# Editing an antibody against a copper chaperone

An arginine stands out on one helix of the cytochrome c oxidase copper chaperone from Dendrobium catenatum, its positive charge set among acidic and hydrophobic neighbors. These residues and the nearby loops form the site for a designed antibody Fv.

Target: MPGTPAISQTALTTEPDSNPKPKKNICCACPETRKLRDECIIEHGESACTKWIEAHKQCLRAEGFNVL

Starting antibody: VH: QVQLVQSGAEVKKPGASVKVSCKASGYTSPFEYYSWVRQAPGQGIEWMGWIIPLEDVINYAQKVQGRVTMTTDRSTSTAYMDLRSLRSDDTAVYYCARYVNVTTPGLPEEELKLVWGQGTTVTVSS VL: DVVMTQSPLSLPVTLGQPASISCRSSQSLVDSDGNIMLNWFQQRPGQSPRRLIYKASIRDSGVPDRFSGSGSGTDFTLKISRVEAEDVGFYYCMQDLYNPVTFGGGTKVEIK

All structures and binding effects here are computed estimates that only experiments could confirm. Each variant is built from, and compared with, the incumbent, the best design so far. Residues are numbered sequentially along each chain, without an antibody numbering scheme.

## 1. Heavy-chain L114D

What happens when L114D puts an acid into CDR-H3?

Prediction: The calculation has no clear preference, so the starting design remains the incumbent. Neither leucine nor aspartate makes lasting contact with the target. Elsewhere, heavy-chain T103 gains a hydrogen bond to target R34 while heavy-chain E55 loses one to target H56, and such changes may cancel.

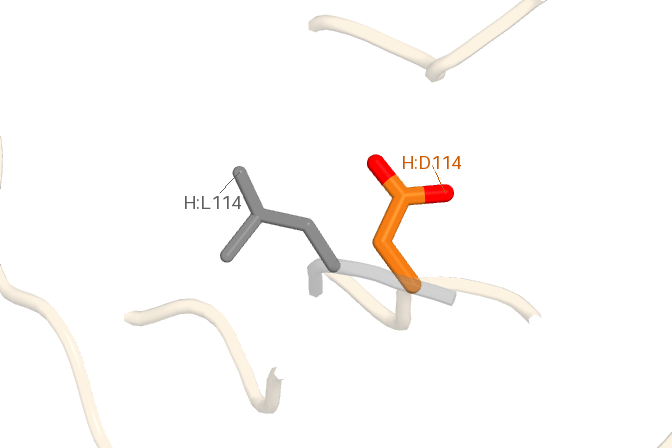
Heavy-chain L114D, with the old side chain gray and the new one orange; target residues, blue in close-ups, are too distant to appear. In every panel, a dashed line is a polar contact in that particular model; the text counts only contacts that most of the models share.

## 2. Heavy-chain V102T, T104V and L114D

Does swapping valine and threonine in CDR-H3, alongside L114D, matter?

Prediction: This variant comes out about level with the incumbent, which stays. Heavy-chain T102 hydrogen-bonds to target D38, where valine only rested against it. Heavy-chain V104 keeps threonine's contact with target I42 and also reaches D38 and E39. The added contacts bring no evident advantage.

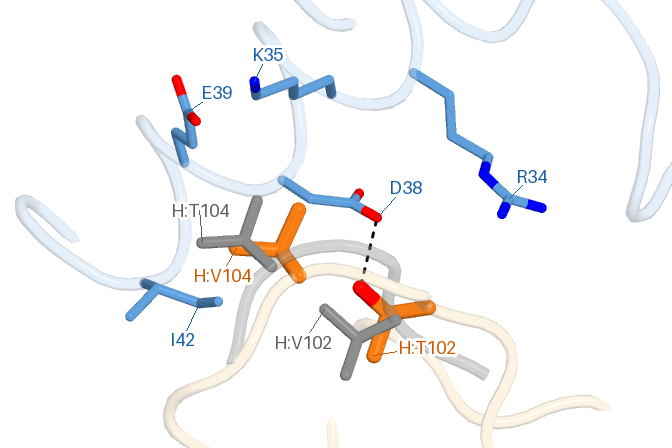
Heavy-chain T104V and V102T beside target R34, K35, D38, E39 and I42.

## 3. Heavy-chain I52A, T104V and L114D

What if T104V and L114D are joined by I52A in CDR-H2?

Prediction: The calculation strongly favors this variant, and all three edits pass into the new incumbent. Heavy-chain A52 only grazes target I26, which isoleucine pressed against, while heavy-chain V104 meets target D38 as well as I42. The antibody resettles, bringing heavy-chain V57 against target F65 and light-chain M37 against target C28.

A smaller residue at heavy-chain 52 may let the surrounding surfaces fit better. However, variant 2 also carries V102T, so the comparison does not isolate I52A.

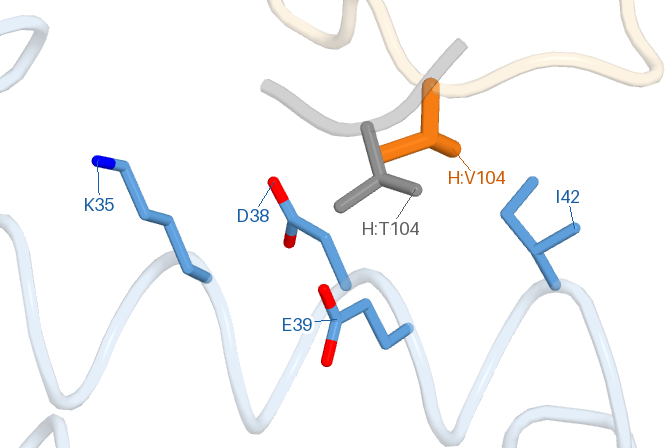
Heavy-chain T104V with target K35, D38, E39 and I42.

## 4. Light-chain D31T

How does replacing a CDR-L1 acid with threonine fare?

Prediction: D31T is neither favored nor disfavored, and it is not kept. Both side chains only skim target C28, although the antibody moves. The charge at this peripheral position seems to matter little.

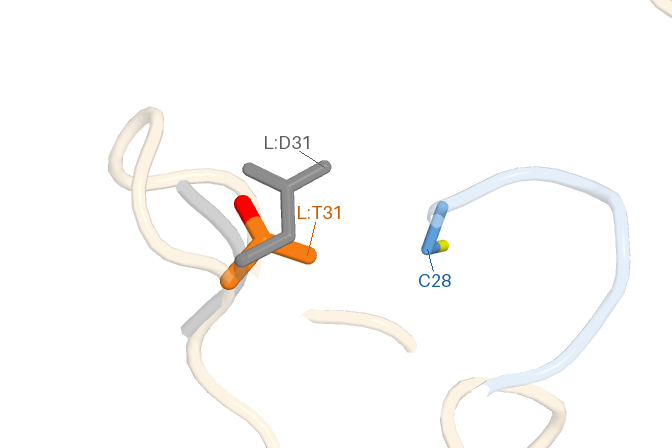
Light-chain D31T near target C28.

## 5. Heavy-chain L54E

What does glutamate do in place of this CDR-H2 leucine?

Prediction: L54E is disfavored by the calculation, so leucine stays. Leucine lies across target R37, I41, E46 and I53. In the altered arrangement, glutamate retains only the contact with E46, bringing negative charges together. Repulsion is a plausible cost, despite the arginine nearby.

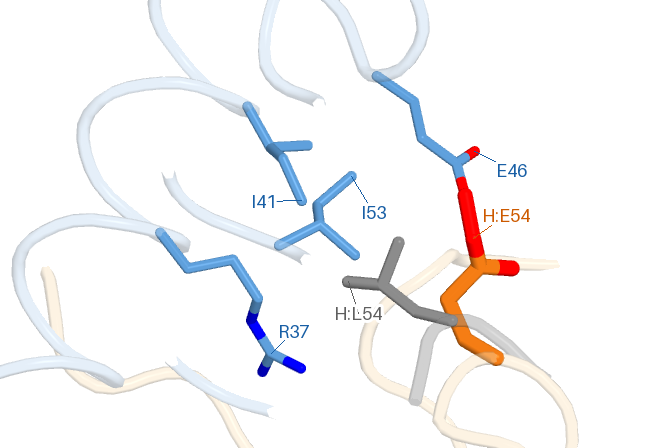
Heavy-chain L54E among target R37, I41, E46 and I53.

## 6. Heavy-chain L54T

How does a small, uncharged threonine do at the same position?

Prediction: The result is roughly a tie, and the incumbent stands. Threonine gives up leucine's packing and just brushes target E46 and I53. As the antibody repositions, heavy-chain P30 meets target I41 and E46, and heavy-chain I58 forms a backbone hydrogen bond with target N66. Lost packing can apparently be offset, which supports charge as the trouble with L54E.

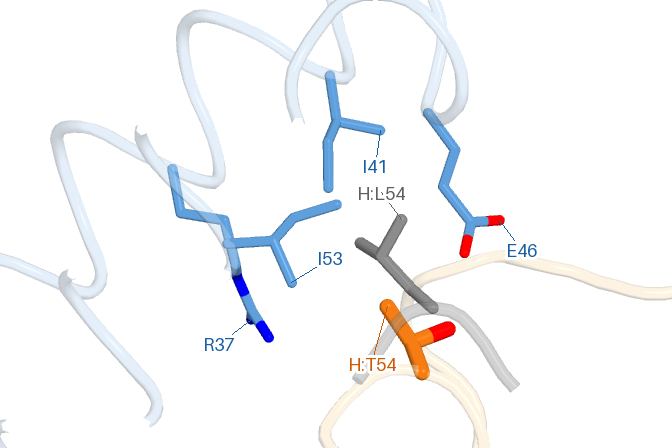
Heavy-chain L54T facing target R37, I41, E46 and I53.

## 7. Heavy-chain L54D and N59S, light-chain Y98P

What follows from combining these CDR-H2 edits with a proline in CDR-L3?

Prediction: The combination is strongly disfavored and is dropped. In the incumbent, heavy-chain L54 covers the patch around target E46, light-chain Y98 touches target P22 and K24, and heavy-chain N59 has no stable partner on the target. The variant cannot be placed reliably, so no new contacts explain the result. Charge repulsion or a proline-constrained loop could contribute.

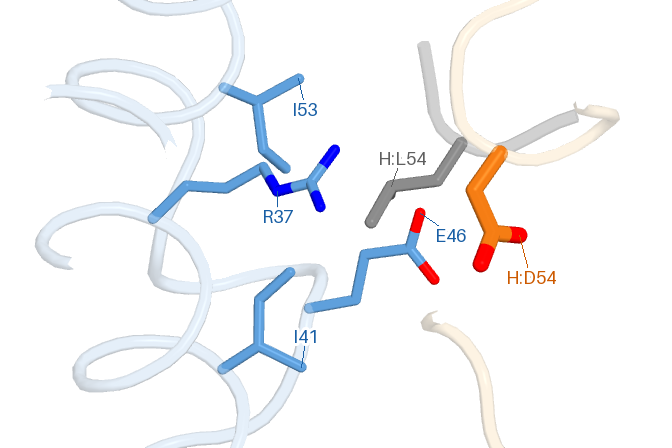
Heavy-chain L54D with target R37, I41, E46 and I53.

## 8. Heavy-chain Y33D, L54W and V57Y

What if CDR-H1 loses an aromatic residue while CDR-H2 gains two?

Prediction: The calculation disfavors this by a wide margin, leaving the incumbent in place. Heavy-chain D33 loses tyrosine's contact with target I26, and heavy-chain W54 keeps target E46 and I53 but misses R37 and I41. Heavy-chain Y57 has the same partners as valine.

In the shifted complex, heavy-chain D56 also loses its backbone hydrogen bond to target L68. Extra bulk may displace CDR-H2, though no single edit can be blamed.

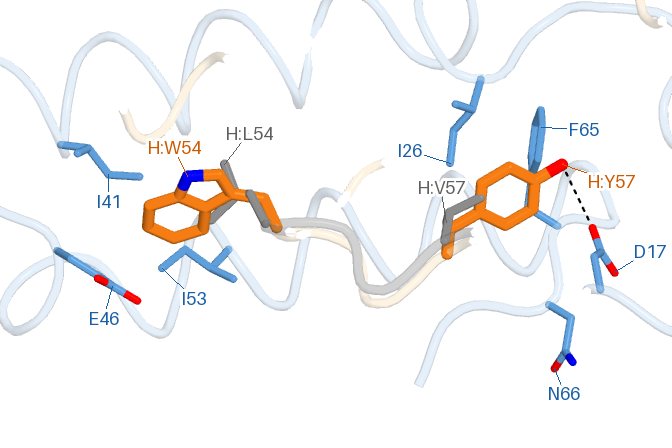
Heavy-chain L54W and V57Y near target I26, I41, E46, I53 and F65, with the old binder overlaid on the new pose.

## 9. Heavy-chain L54P and L107Y, light-chain L97F

How does the design respond when three leucines become ring-bearing residues?

Prediction: Strongly disfavored by the calculation, this variant is set aside. Of leucine's partners, heavy-chain P54 keeps only target E46. Heavy-chain Y107 in CDR-H3 newly reaches target I42, and light-chain F97 in CDR-L3 preserves the existing contacts. Meanwhile, heavy-chain E55 comes away from target I26 and L60. Proline may distort CDR-H2, but its effect is not isolated.

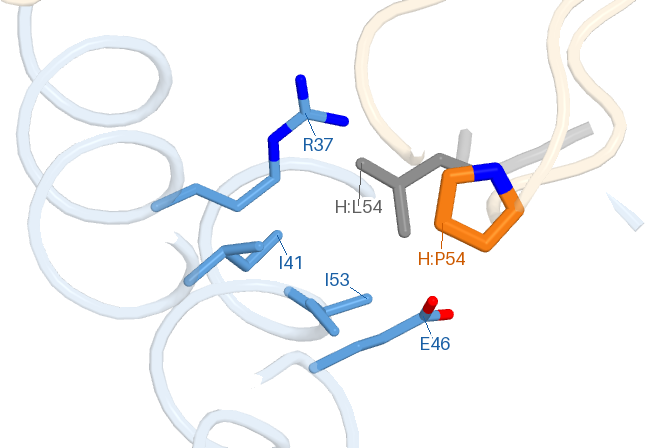
Heavy-chain L54P beside target R37, I41, E46 and I53.

## 10. Heavy-chain P30F, P105I and L107I

What comes of replacing prolines in CDR-H1 and CDR-H3, together with L107I?

Prediction: These edits are disfavored, and none is retained. Heavy-chain F30 leans on target E46, which proline only grazed. Heavy-chain 105 loses its faint contact with target I42, while heavy-chain I107 gains a firmer one. The contacts offer no clear explanation, though the prolines may help hold the loops in shape.

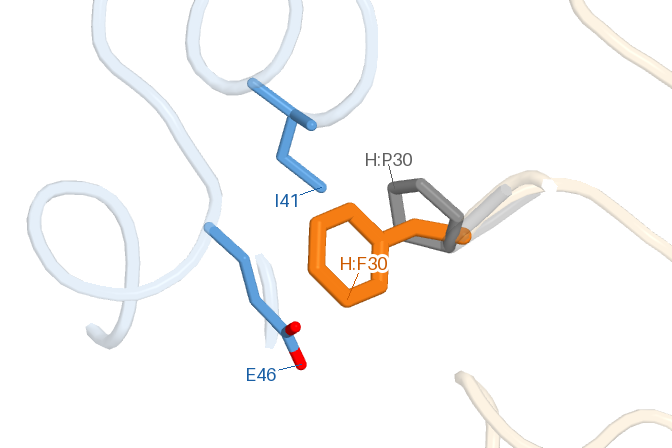
Heavy-chain P30F near target I41 and E46.

## 11. Heavy-chain E55D

Does shortening a CDR-H2 acid by one methylene group make a difference?

Prediction: E55D is favored by the calculation and joins the incumbent. Aspartate keeps the salt bridge to target R37 and the contacts with I26 and L60, but no longer lies against the arginine as glutamate did.

The antibody shifts, bringing heavy-chain P30 onto target I41, heavy-chain A52 onto target I26 and light-chain M37 onto target C27. Some contacts go, including the hydrogen bond from heavy-chain N101 to target R34. The shorter acid may preserve the charge pairing while allowing a snugger fit nearby.

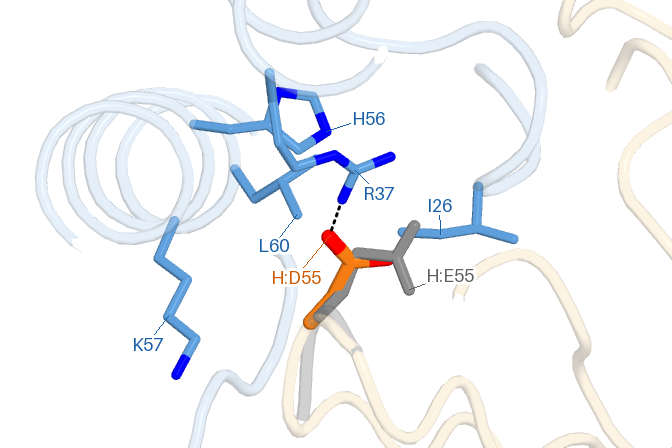
Heavy-chain E55D among target I26, R37, H56, K57 and L60.

## 12. Light-chain N99R

What does a long, positive side chain do in CDR-L3?

Prediction: The calculation is essentially indifferent, so asparagine stays. The backbone hydrogen bond with target K23 persists. Arginine trades asparagine's hydrogen bond to the target P22 backbone for one to the E63 backbone, and lies along K23, K24 and F65. Its charge also sits near that of K23, which may offset the added packing.

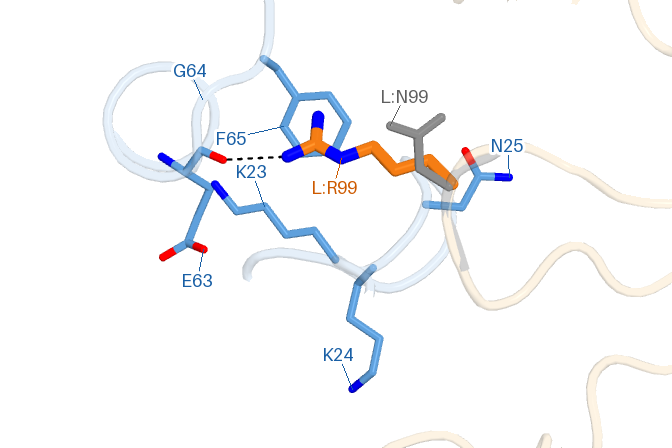
Light-chain N99R near target K23, K24, E63 and F65, with the old binder overlaid on the new pose.

## 13. Heavy-chain D55N, light-chain Y98W and V101L

What if the CDR-H2 acid becomes an amide while two CDR-L3 residues grow?

Prediction: The variant is heavily disfavored, and the incumbent holds. Heavy-chain N55 hydrogen-bonds to target R37 and the I53 backbone, but lacks the salt bridge and the packing against I26 and L60. Light-chain W98 still meets target K24, and light-chain L101 sits more firmly against target N25. The missing charge is a reasonable suspect, although the light-chain edits may contribute.

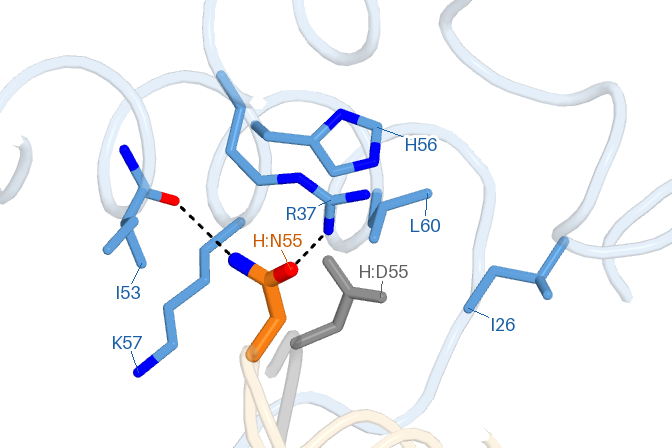
Heavy-chain D55N with target I26, R37, I53, K57 and L60.

## 14. Heavy-chain D55A

How does alanine fare there, with nothing else changed?

Prediction: The calculation disfavors D55A, so aspartate remains. Alanine cannot form the salt bridge and makes only glancing contact with target R37, K57, L60 and V67. Heavy-chain A52 also slips off target I26. This single edit suggests that aspartate contributes through its charge, its packing or both.

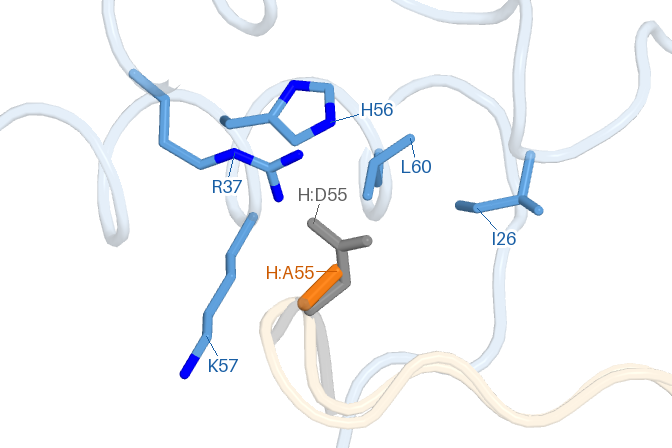
Heavy-chain D55A facing target I26, R37, H56, K57 and L60.

## 15. Heavy-chain F31H, light-chain D33K and V101S

What is the effect of two more polar side chains and a charge reversal in CDR-L1?

Prediction: Together they are disfavored and are not adopted. In CDR-H1, heavy-chain H31 gains a hydrogen bond to target D38 but loses phenylalanine's contact with I42. Light-chain D33K removes a salt bridge to target K35, while light-chain S101 gains a hydrogen bond to target N25. The new hydrogen bonds may not repay the lost packing and charge pairing.

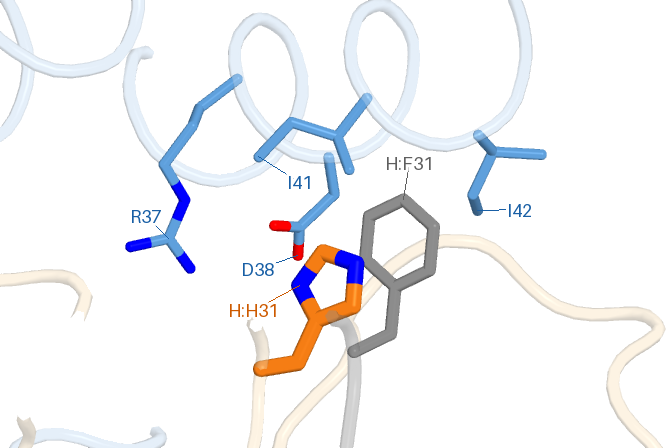
Heavy-chain F31H beside target R37, D38, I41 and I42.

## 16. Heavy-chain F31N and L54W, light-chain N99L

What happens when CDR-H1 takes an amide, CDR-H2 a tryptophan and CDR-L3 a leucine?

Prediction: The calculation strongly disfavors the set, and the incumbent is unchanged. Heavy-chain N31 loses phenylalanine's close fit against target D38, I41 and I42, and heavy-chain W54 misses target R37 and I53. Light-chain L99 keeps the backbone hydrogen bond with target K23, but light-chain D33 loses its salt bridge to target K35. Poorer coverage of the target's helices may explain the result, without singling out an edit.

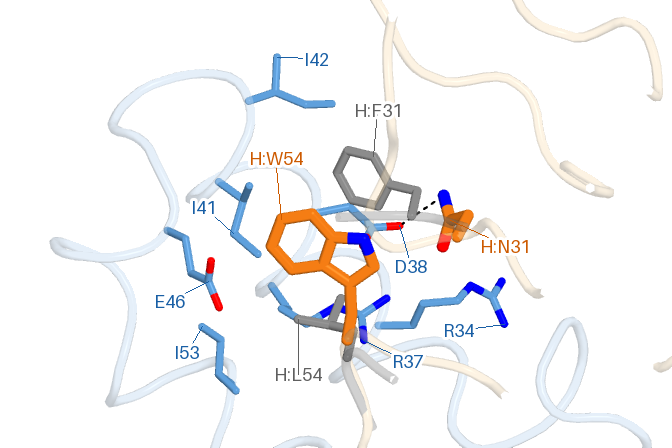
Heavy-chain L54W and F31N with target R37, D38, I41, I42, E46 and I53.

## The resulting design

The best design is variant 11, carrying heavy-chain I52A, E55D, T104V and L114D with the original light chain. It is strongly favored over the start, and its interface is predicted with moderate confidence.

Final antibody: VH: QVQLVQSGAEVKKPGASVKVSCKASGYTSPFEYYSWVRQAPGQGIEWMGWIAPLDDVINYAQKVQGRVTMTTDRSTSTAYMDLRSLRSDDTAVYYCARYVNVTVPGLPEEELKDVWGQGTTVTVSS VL: DVVMTQSPLSLPVTLGQPASISCRSSQSLVDSDGNIMLNWFQQRPGQSPRRLIYKASIRDSGVPDRFSGSGSGTDFTLKISRVEAEDVGFYYCMQDLYNPVTFGGGTKVEIK

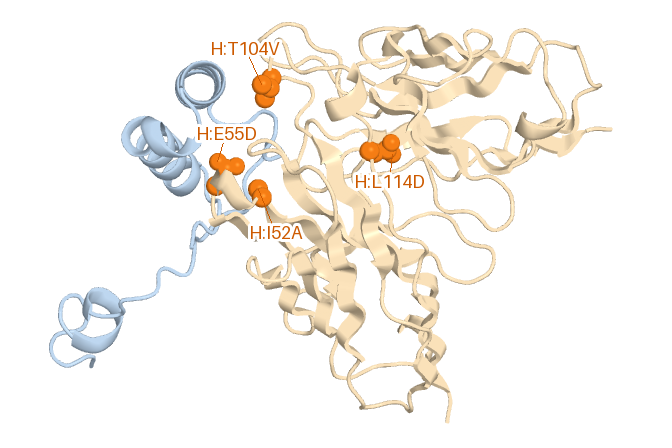
The whole final complex, with the target pale blue, the binder pale orange and side chains that differ from the start as orange spheres.

## What this target wants from a binder

The predictions favor an interface centered on CDR-H2. At heavy-chain 55, they prefer a short acid that pairs with target R37 while touching I26 and L60. Heavy-chain 54 suits a modest, uncharged side chain such as leucine or threonine. The modelled loop also pairs heavy-chain D56 with target K57 and sets heavy-chain V57 against target I26, F65 and V67, although neither position is tested alone.

Small heavy-chain A52 and hydrophobic V104 are favored as a set with D114, which makes little difference by itself. The preferred design also keeps aromatic heavy-chain F31 against target I41 and I42, and acidic light-chain D33 opposite target K35, with support only from combined edits. CDR-L3 holds target K23 and N25 through backbone hydrogen bonds that can survive side-chain changes.

The predictions argue against an acid at heavy-chain 54, beside target E46, and against removing the acid at heavy-chain 55. More tentatively, they disfavor tryptophan or proline at heavy-chain 54 and the replacement of heavy-chain P30 and P105. Extra contacts alone are an unreliable guide to better predicted binding.